The target is a phosphoribulokinase/uridine kinase domain-containing protein from unclassified Candidatus Bathyarchaeota.

Target sequence: MESRESLLRSIAEFITNIERSHPTRVAIDGVDAAGKSTFADQLKAHVEKYGRPVIRASVDGFHNPSTVRYQRGRLSPEGYYLDSFNYRALLDALLLPLGPRGDLMYREAVFDYRQDRWLQSAPRKAQADSVLLFDGVFLLRPELLSLWDLRIFLDITFDEMTRRGLRRIPGDSDAETLYAQRYVPGQKLYHLHAAPGRRADIVIDNNDPESPRVTHMSPGL

Starting binder: MSSEELEELIEKLGEEAKEAGATDDDAENLIRFLRYEVETEGADREKLIYFKKVFLELLKRFR

Folding the sequences together gives this model.
């Protein structure tokens, strides 16, 4: 069992050895509360030590407006999986510009979901040797799967997802209802449809974040 | 249902998905998911049939 720091160093070293004529696009997928954002932030520091510029972004910057997100109702699992994020914007603003035929002109976010407003930021120019560390839910869905140069899935149980999620808002019966009726069932639809544990290049058991463990690694890694 | 009967049902649902147009890989995904639901959530016959139906609807939407 590797320590968390040793695992992060190993993954950062692997990433920096990926050679592309375009930025290396790394997905950090996992259910809600799986530790994706923390893992990506810590991985960023390790990748930067190898001299590669890092672009850090999150699916949160690509939400649909609330009217679209909740068009199937507030407690809809299908709404969560299908309507939460603007995948066209993610492709056009970030993934395709950083891809093999891209112009390197990207936006790390297009929408502020807390204020429910579009962002007006100008595109930025990436270096060709940049690494995109992108964290989010639902990243290994069919329309995105082939766009990632490396696919990491942080695996926790749905029970642990709920425990961690509700710990942030103790005693909130509305949050309990959303986890039980929207978030967990929506994640189950994702797992059923896209099989992220089978599609990831690296699967990491993160049920104990102080002792993460690689449980799957694709051949050739 | 016994675990043997649930496993037979899971395999049957996987075959039915292929007959409905799912690829071999899609059917393997369904089978793995159904096994997980039995083992960890105690899913019964009704729940497994429900998940196969939803699986096929999702495949159709994303074709």
């Amino acid at each position: 069992m590797e320590s968390r720091e040793s695992l992060l160093r190993s993954i950062a070293e692997f990433i920096t050895n990926i050679e592309r004529s375009h930025p290396t696009r790394v997905a950090i997928d996992g259910v809600d509360a799986a530790g994706k954002s923390t893992f990506a932030d810590q991985l960023k520091a390790h990748v930067e030590k190898y001299g590669r510029p890092v672009i850090r972004a999150s699916v949160d910057g690509f939400h649909n407006p609330s009217t679209v997100r909740y068009q199937r109702g507030r407690l809809s699992p299908e709404g969560y999986y299908l309507d939460s994020f603007n995948y066209r914007a993610l492709l056009d603003a970030l993934l395709l510009p950083l891809g093999p035929r891209g112009d390197l002109m990207y936006r790390e976010a297009v929408f502020d979901y807390r204020q429910d407003r579009w962002l007006q930021s100008a595109p930025r120019k990436a270096q060709a040797d940049s690494v995109l560390l992108f964290d989010g839910v639902f990243l290994l869905r069919p329309e995105l799967l082939s766009l990632w140069d490396l696919r990491i899935f942080l695996d926790i149980t749905f029970d642990e997802m709920t425990r961690r999620g509700l710990r942030r808002i103790p005693g909130d019966s509305d949050a309990e209802t959303l986890y039980a009726q929207r978030y967990v069932p929506g994640q189950k639809l994702y797992h059923l449809h896209a099989a992220p544990g089978r599609r990831a290049d690296i699967v990491i058991d993160n049920n104990d974040p102080e002792s993460p463990r690689v449980t799957h690694m694709s051949p050739g890694l | 249902m016994s675990s043997e009967e649930l496993e037979e049902l899971i395999e049957k649902l996987g075959e039915e998905a292929k007959e409905a147009g799912a690829t071999d890989d899609d059917a393997e995904n369904l089978i793995r998911f159904l096994r997980y639901e039995v083992e960890t959530e105690g899913a019964d016959r009704e729940k497994l049939i429900y998940f196969k139906k939803v699986f096929l609807e999702l495949l159709k939407r994303f074709r």

Every structure here is computed, and every change in binding is a model's prediction about the interface, with nothing measured.

Does mutating the binder's Glu41 to Ser send binding up, send it down or leave it flat? This helix 2 glutamate forms a salt bridge with the target's Lys188 but also lies near the target's Asp159. Predicted binding goes up, and Ser41 enters the working design. The serine only grazes Lys188, so relieving the repulsion from Asp159 may be worth more than the lost bridge.

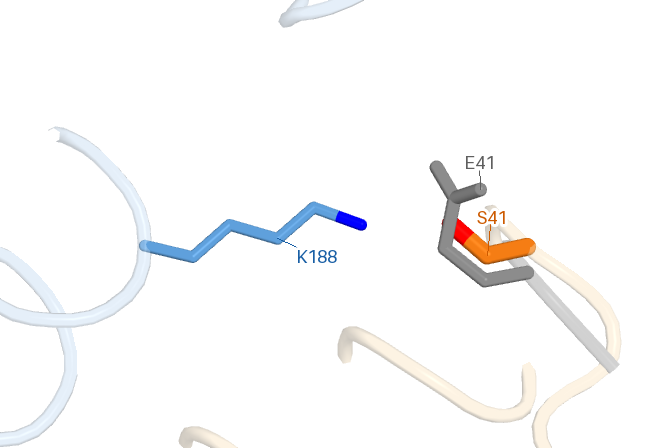
Glu41 to Ser beside Lys188, with the old side chain in gray, the new one in orange and the target in blue. These views use one predicted model apiece and draw its polar contacts as dashes; a bond that most other predictions lack is treated as absent in the text.

What does Glu57 to Lys do to complex formation? This residue on the binder's helix 3 has no lasting contact with the target. Complex formation is predicted to be about the same, and the working design keeps Glu57. The lysine finds no partner either, which probably explains why reversing the charge matters so little.

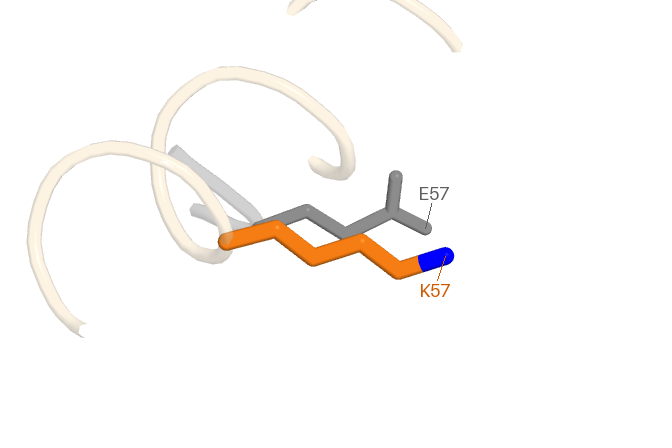
Glu57 to Lys, with no target residue near enough to draw.

Is Leu58 to Ile an improvement on the working design? Leu58, also on helix 3, rests against the target's Tyr81 and His193. No, it is predicted to be a large step backward, and Leu58 stays. Isoleucine keeps those neighbours and reaches the target's Leu189, but other contacts shift: the binder's Glu57 comes near the like-charged Glu78 of the target, and the binder's Asn29 stops packing against the target's Arg198. A side chain that branches closer to the backbone may seat the helix differently.

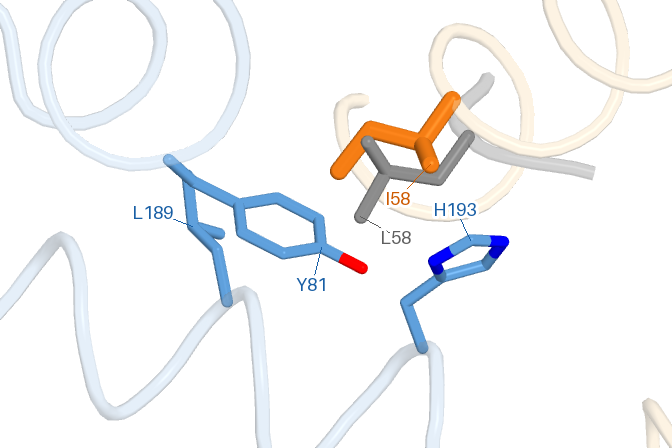
Leu58 to Ile with the target's Tyr81, Leu189 and His193.

What verdict would you give Phe55 to Ala? This helix 3 ring lies against the target's Leu192. The prediction is unfavourable, with weaker binding, so the mutation is dropped. Alanine still touches Leu192, while the binder's Asn29 trades its hydrogen bond to the target's Arg198 for bonds to the backbone of His191 and Leu192. A methyl group probably buries too little of this hydrophobic spot.

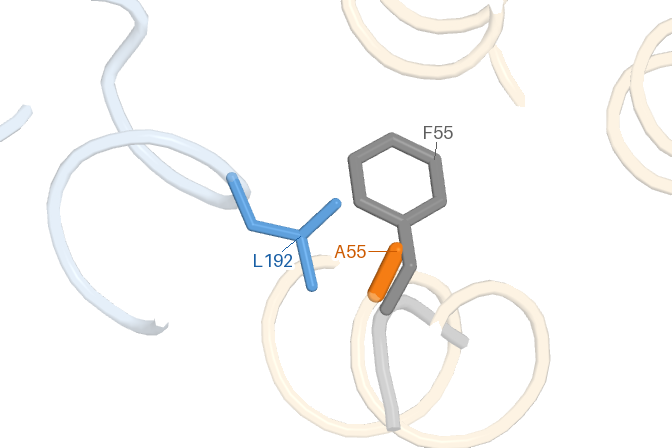
Phe55 to Ala beside the target's Leu192.

Up, down or flat: where does binding go with Phe33 to Trp plus Glu37 to Pro? Both are on helix 2, where Phe33 covers the target's Lys188, His191 and Leu192, and Glu37 forms a salt bridge with Lys188. Predicted binding goes sharply down, and neither is kept. The variant has no reliable docked position. Tryptophan could crowd the site, and proline removes a charge and may distort the helix, but this round cannot separate the effects.

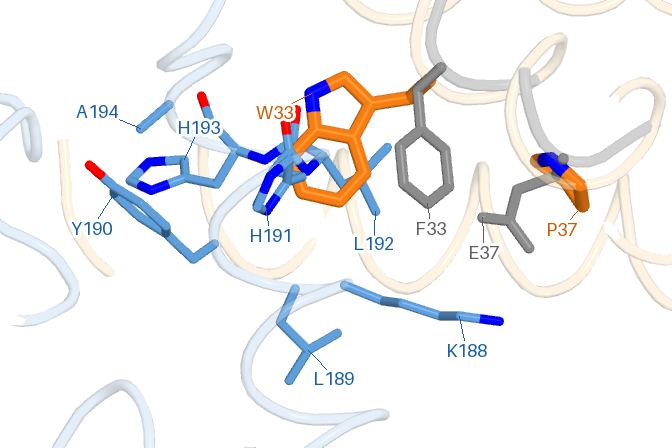
Phe33 to Trp and Glu37 to Pro, overlaid on the earlier pose, with target residues Lys188 through Ala194.

How would Phe51 to Tyr affect complex formation? Phe51 sits on helix 3 and contacts the target's Leu192. Complex formation is predicted to be strongly favoured, and Tyr51 joins the working design. The tyrosine packs against the same leucine, so the contacts do not explain the gain. Its hydroxyl might suit a partly exposed position.

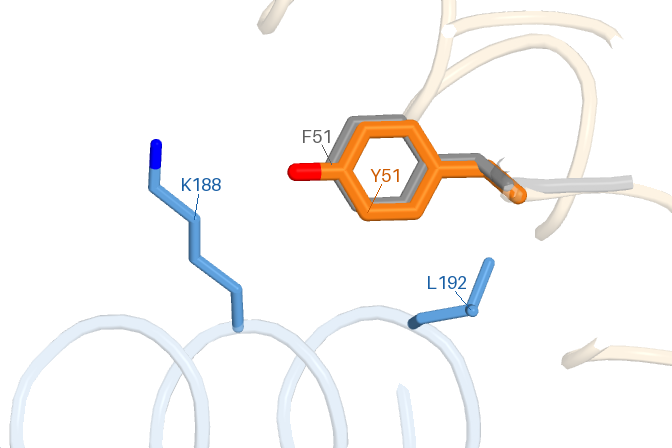
Phe51 to Tyr with the target's Lys188 and Leu192.

Does Phe62 to Leu improve on the working design? At the end of helix 3, Phe62 nestles among the target's Leu82, Pro142, Glu143 and His193. No, the model predicts a major setback, and Phe62 remains. Of those partners leucine holds only Pro142, and the binder's Arg32 also loses its packing against the target's Arg198. The site appears to need the reach and broad face of the ring.

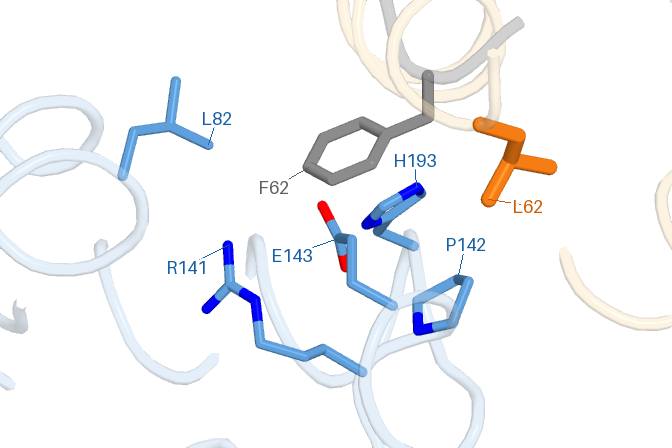
Phe62 to Leu with the target's Leu82, Arg141, Pro142, Glu143 and His193.

What is your verdict on Glu37 to Gly together with Phe55 to Tyr? Glu37 pairs with the target's Lys188, and Phe55 leans on its Leu192. The prediction is very unfavourable, and both are discarded. The model cannot place this binder with confidence. Glycine gives up the salt bridge and tends to loosen helices, while tyrosine brings a hydroxyl to a hydrophobic contact, and either could be responsible.

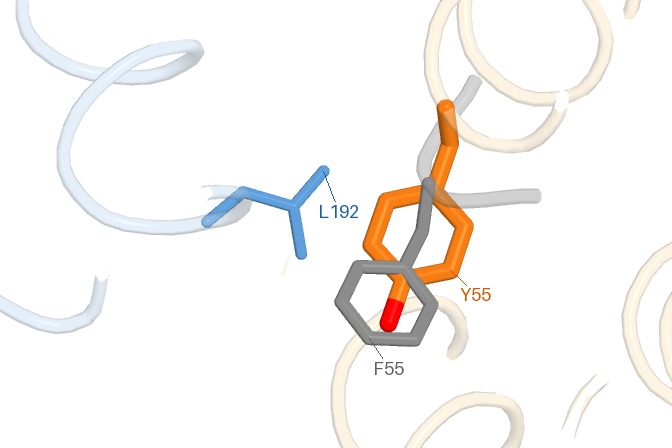
Phe55 to Tyr beside the target's Leu192.

Does binding rise, fall or hold with Glu37 to Lys and Tyr50 to Phe? Glu37 offers its negative charge to the target's Lys188, while Tyr50, on helix 3, just brushes the target's Glu78. Predicted binding falls steeply, and the working design is unchanged. Again no dependable pose emerges. Setting lysine against lysine is the likelier culprit, though the loss of the tyrosine hydroxyl may contribute.

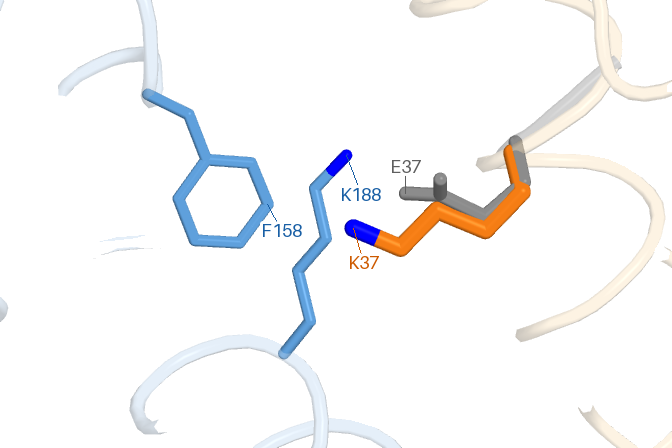
Glu37 to Lys, overlaid on the earlier pose, with the target's Phe158 and Lys188.

What would you expect of Leu30 to Met for complex formation? From helix 2, Leu30 only just reaches the target's Leu192. Complex formation is predicted to be favoured, so Met30 is carried forward. Methionine packs properly against Leu192, and the binder's Phe55 now also meets the target's His193. The longer, flexible side chain seems to close a gap that leucine left open.

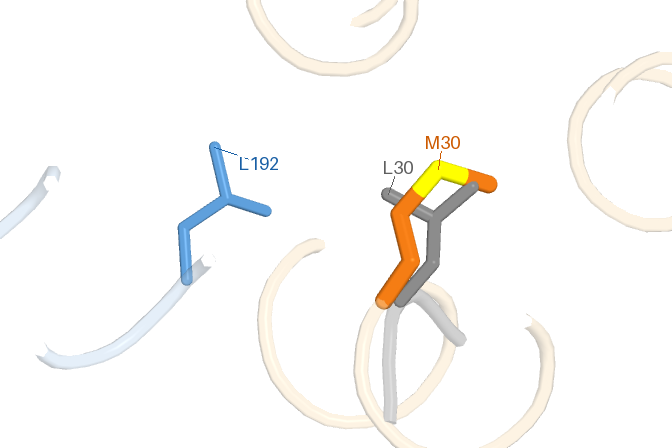
Leu30 to Met beside the target's Leu192.

Is Phe55 to Ile with Leu59 to Ile an improvement? Phe55 contacts the target's Leu192 and His193, and Leu59, a turn further along helix 3, skims His193. No, binding is predicted to be much worse, and neither mutation survives. The isoleucines keep the same partners, so the contacts offer no explanation. Branching next to the backbone may suit this helix poorly, as suspected at position 58.

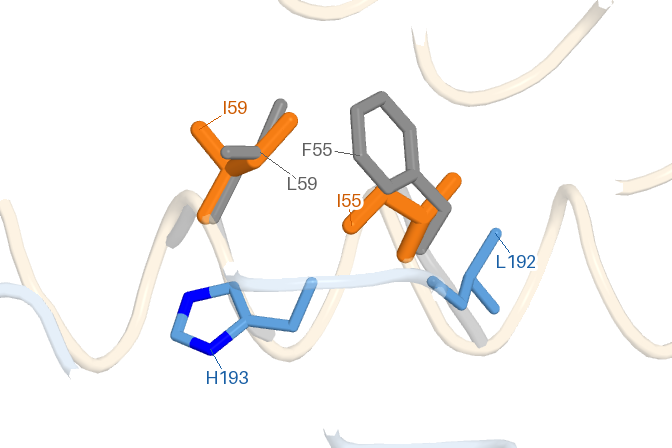
Phe55 to Ile and Leu59 to Ile with the target's Leu192 and His193.

How would you judge Glu28 to Pro combined with Asn29 to Leu? Early in helix 2, Glu28 forms a salt bridge with the target's Arg198, while Asn29 hydrogen bonds to that arginine and touches the target's Ala195. The predicted verdict is strongly unfavourable, and the pair is set aside. Pro28 makes no stable contact, Leu29 packs against Ala195 and Arg198 without the hydrogen bond, and the binder's Asp25 loses its bridges to the target's Arg198 and Arg199. Greasy contact seems a poor replacement for this polar network, although proline may also disturb the helix.

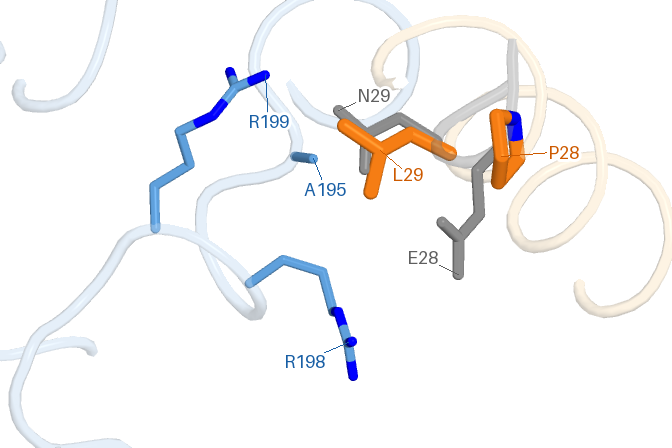
Glu28 to Pro and Asn29 to Leu with the target's Ala195, Arg198 and Arg199.

Will Phe33 to Val move binding up, move it down or leave it flat? The ring spans the target's Lys188, His191 and Leu192. Predicted binding goes far down, and Phe33 stays. Valine reaches only Leu192, and the binder's Asn29 loses its hydrogen bond to the target's Arg198 and Arg32 its packing there. New hydrogen bonds elsewhere evidently fail to compensate, which suggests that the ring helps seat the whole of helix 2.

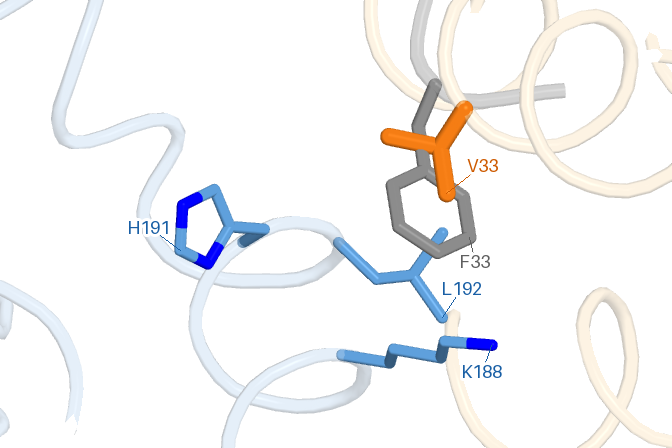
Phe33 to Val with the target's Lys188, His191 and Leu192.

How does complex formation respond to Phe33 to Pro on its own? The mutation replaces the same ring over the target's Lys188, His191 and Leu192. Complex formation is predicted to be heavily disfavoured, and the proline is rejected. No convincing binding mode remains. Proline probably does double harm, removing the ring's packing and breaking backbone hydrogen bonding in mid-helix.

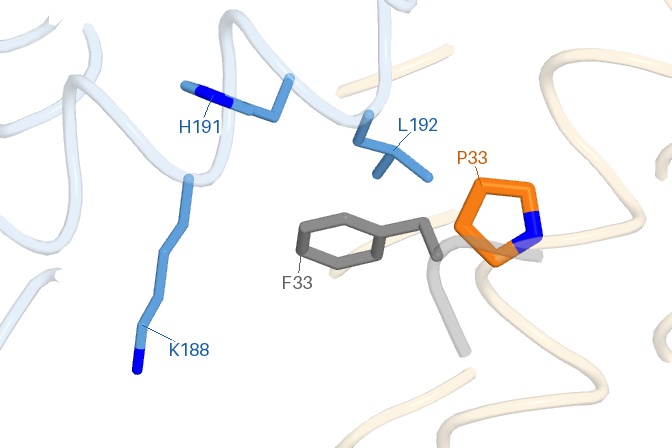
Phe33 to Pro with the target's Lys188, His191 and Leu192.

Do Tyr36 to Glu and Phe55 to Leu together beat the working design? Tyr36, on helix 2, lies against the target's Phe158, and Phe55 against its Leu192 and His193. Yes, this is a predicted improvement, and both are adopted. Glu36 has no persistent target contact and Leu55 keeps only Leu192, so the contacts do not account for the gain, and neither mutation can claim it alone. Position 55 can apparently do without a ring, perhaps because leucine supplies the bulk that alanine lacks while fitting a helix well.

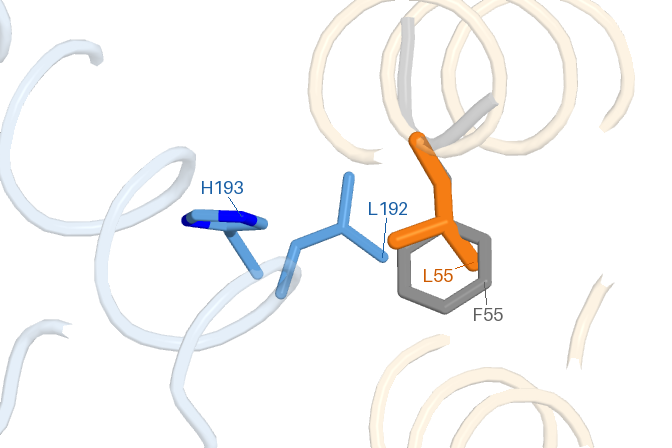
Phe55 to Leu with the target's Leu192 and His193.

What verdict fits Phe33 to Tyr paired with Leu58 to Glu? Phe33 sits over the target's Lys188, His191 and Leu192, and Leu58 now contacts its Tyr81, Leu82 and His193. The prediction is highly unfavourable, and both original residues stay. The model finds no trustworthy arrangement for the complex. Burying a charge at position 58 is likely costly, but a hydroxyl at position 33 could also be to blame.

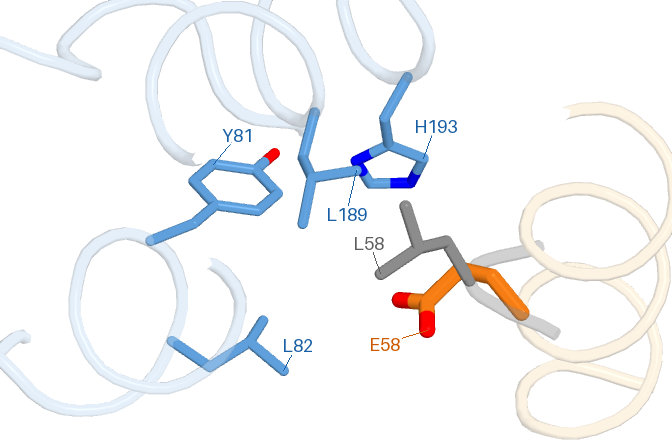
Leu58 to Glu, overlaid on the earlier pose, with the target's Tyr81, Leu82, Leu189 and His193.

Is binding up, down or flat after Asp25 to Glu? Near the start of helix 2, Asp25 forms a salt bridge with the target's Arg199. Predicted binding is essentially flat, and the working design keeps Asp25. Glutamate makes the same bridge, so the flexible arginine seems able to accommodate either length.

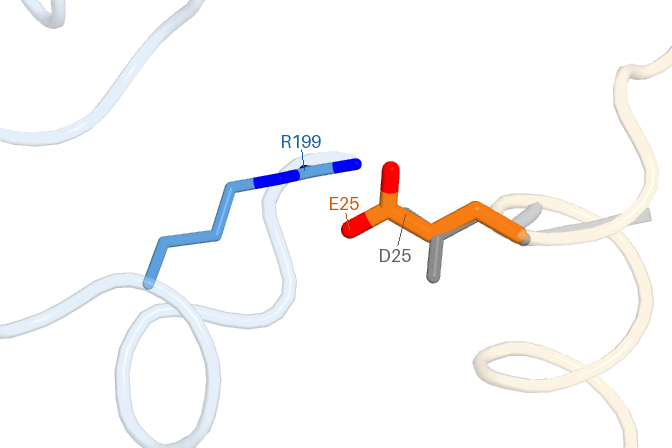
Asp25 to Glu beside the target's Arg199.

The best design overall carries Leu30 to Met, Tyr36 to Glu, Glu41 to Ser, Phe51 to Tyr and Phe55 to Leu. It is predicted to bind far better than the starting binder, with a confidently modelled interface in which Ser41 now hydrogen bonds to the target's Lys188.

Final binder: MSSEELEELIEKLGEEAKEAGATDDDAENMIRFLREEVETSGADREKLIYYKKVLLELLKRFR

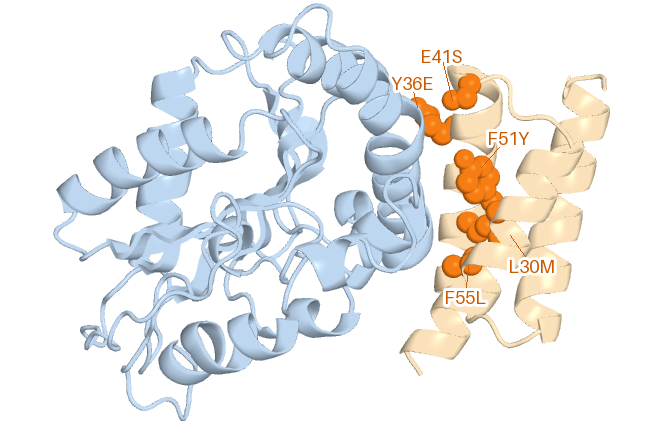
The final complex, with the target in pale blue, the binder in pale orange and side chains that differ from the start as orange spheres.

For this target, the predictions favour a binder that surrounds the target's Leu192 with well-fitted, largely hydrophobic side chains: Met30, Phe33, Tyr51 and Leu55. The binder's Leu58 and Phe62 extend that surface across the target's Tyr81, Leu82, Pro142 and His193. Phenylalanine is preferred at both 33 and 62, and leucine at 58.

Around the edges, the predictions favour polar partners for the target's basic residues: an acid at binder position 25 for Arg199, Asn29 for Arg198, and Glu37 with a small, neutral Ser41 for Lys188. Every variant lacking Glu37 fares badly in the model, though each carries a second mutation. Position 57 tolerates either charge, and contact with the target's Phe158 appears dispensable.

The modelled losses argue against shrinking the rings at 33 and 62, alanine at 55, isoleucine at 58 and proline within helix 2. With less certainty, since they come from paired mutations, they also warn against a positive charge facing the target's Lys188 and a buried acid at binder position 58.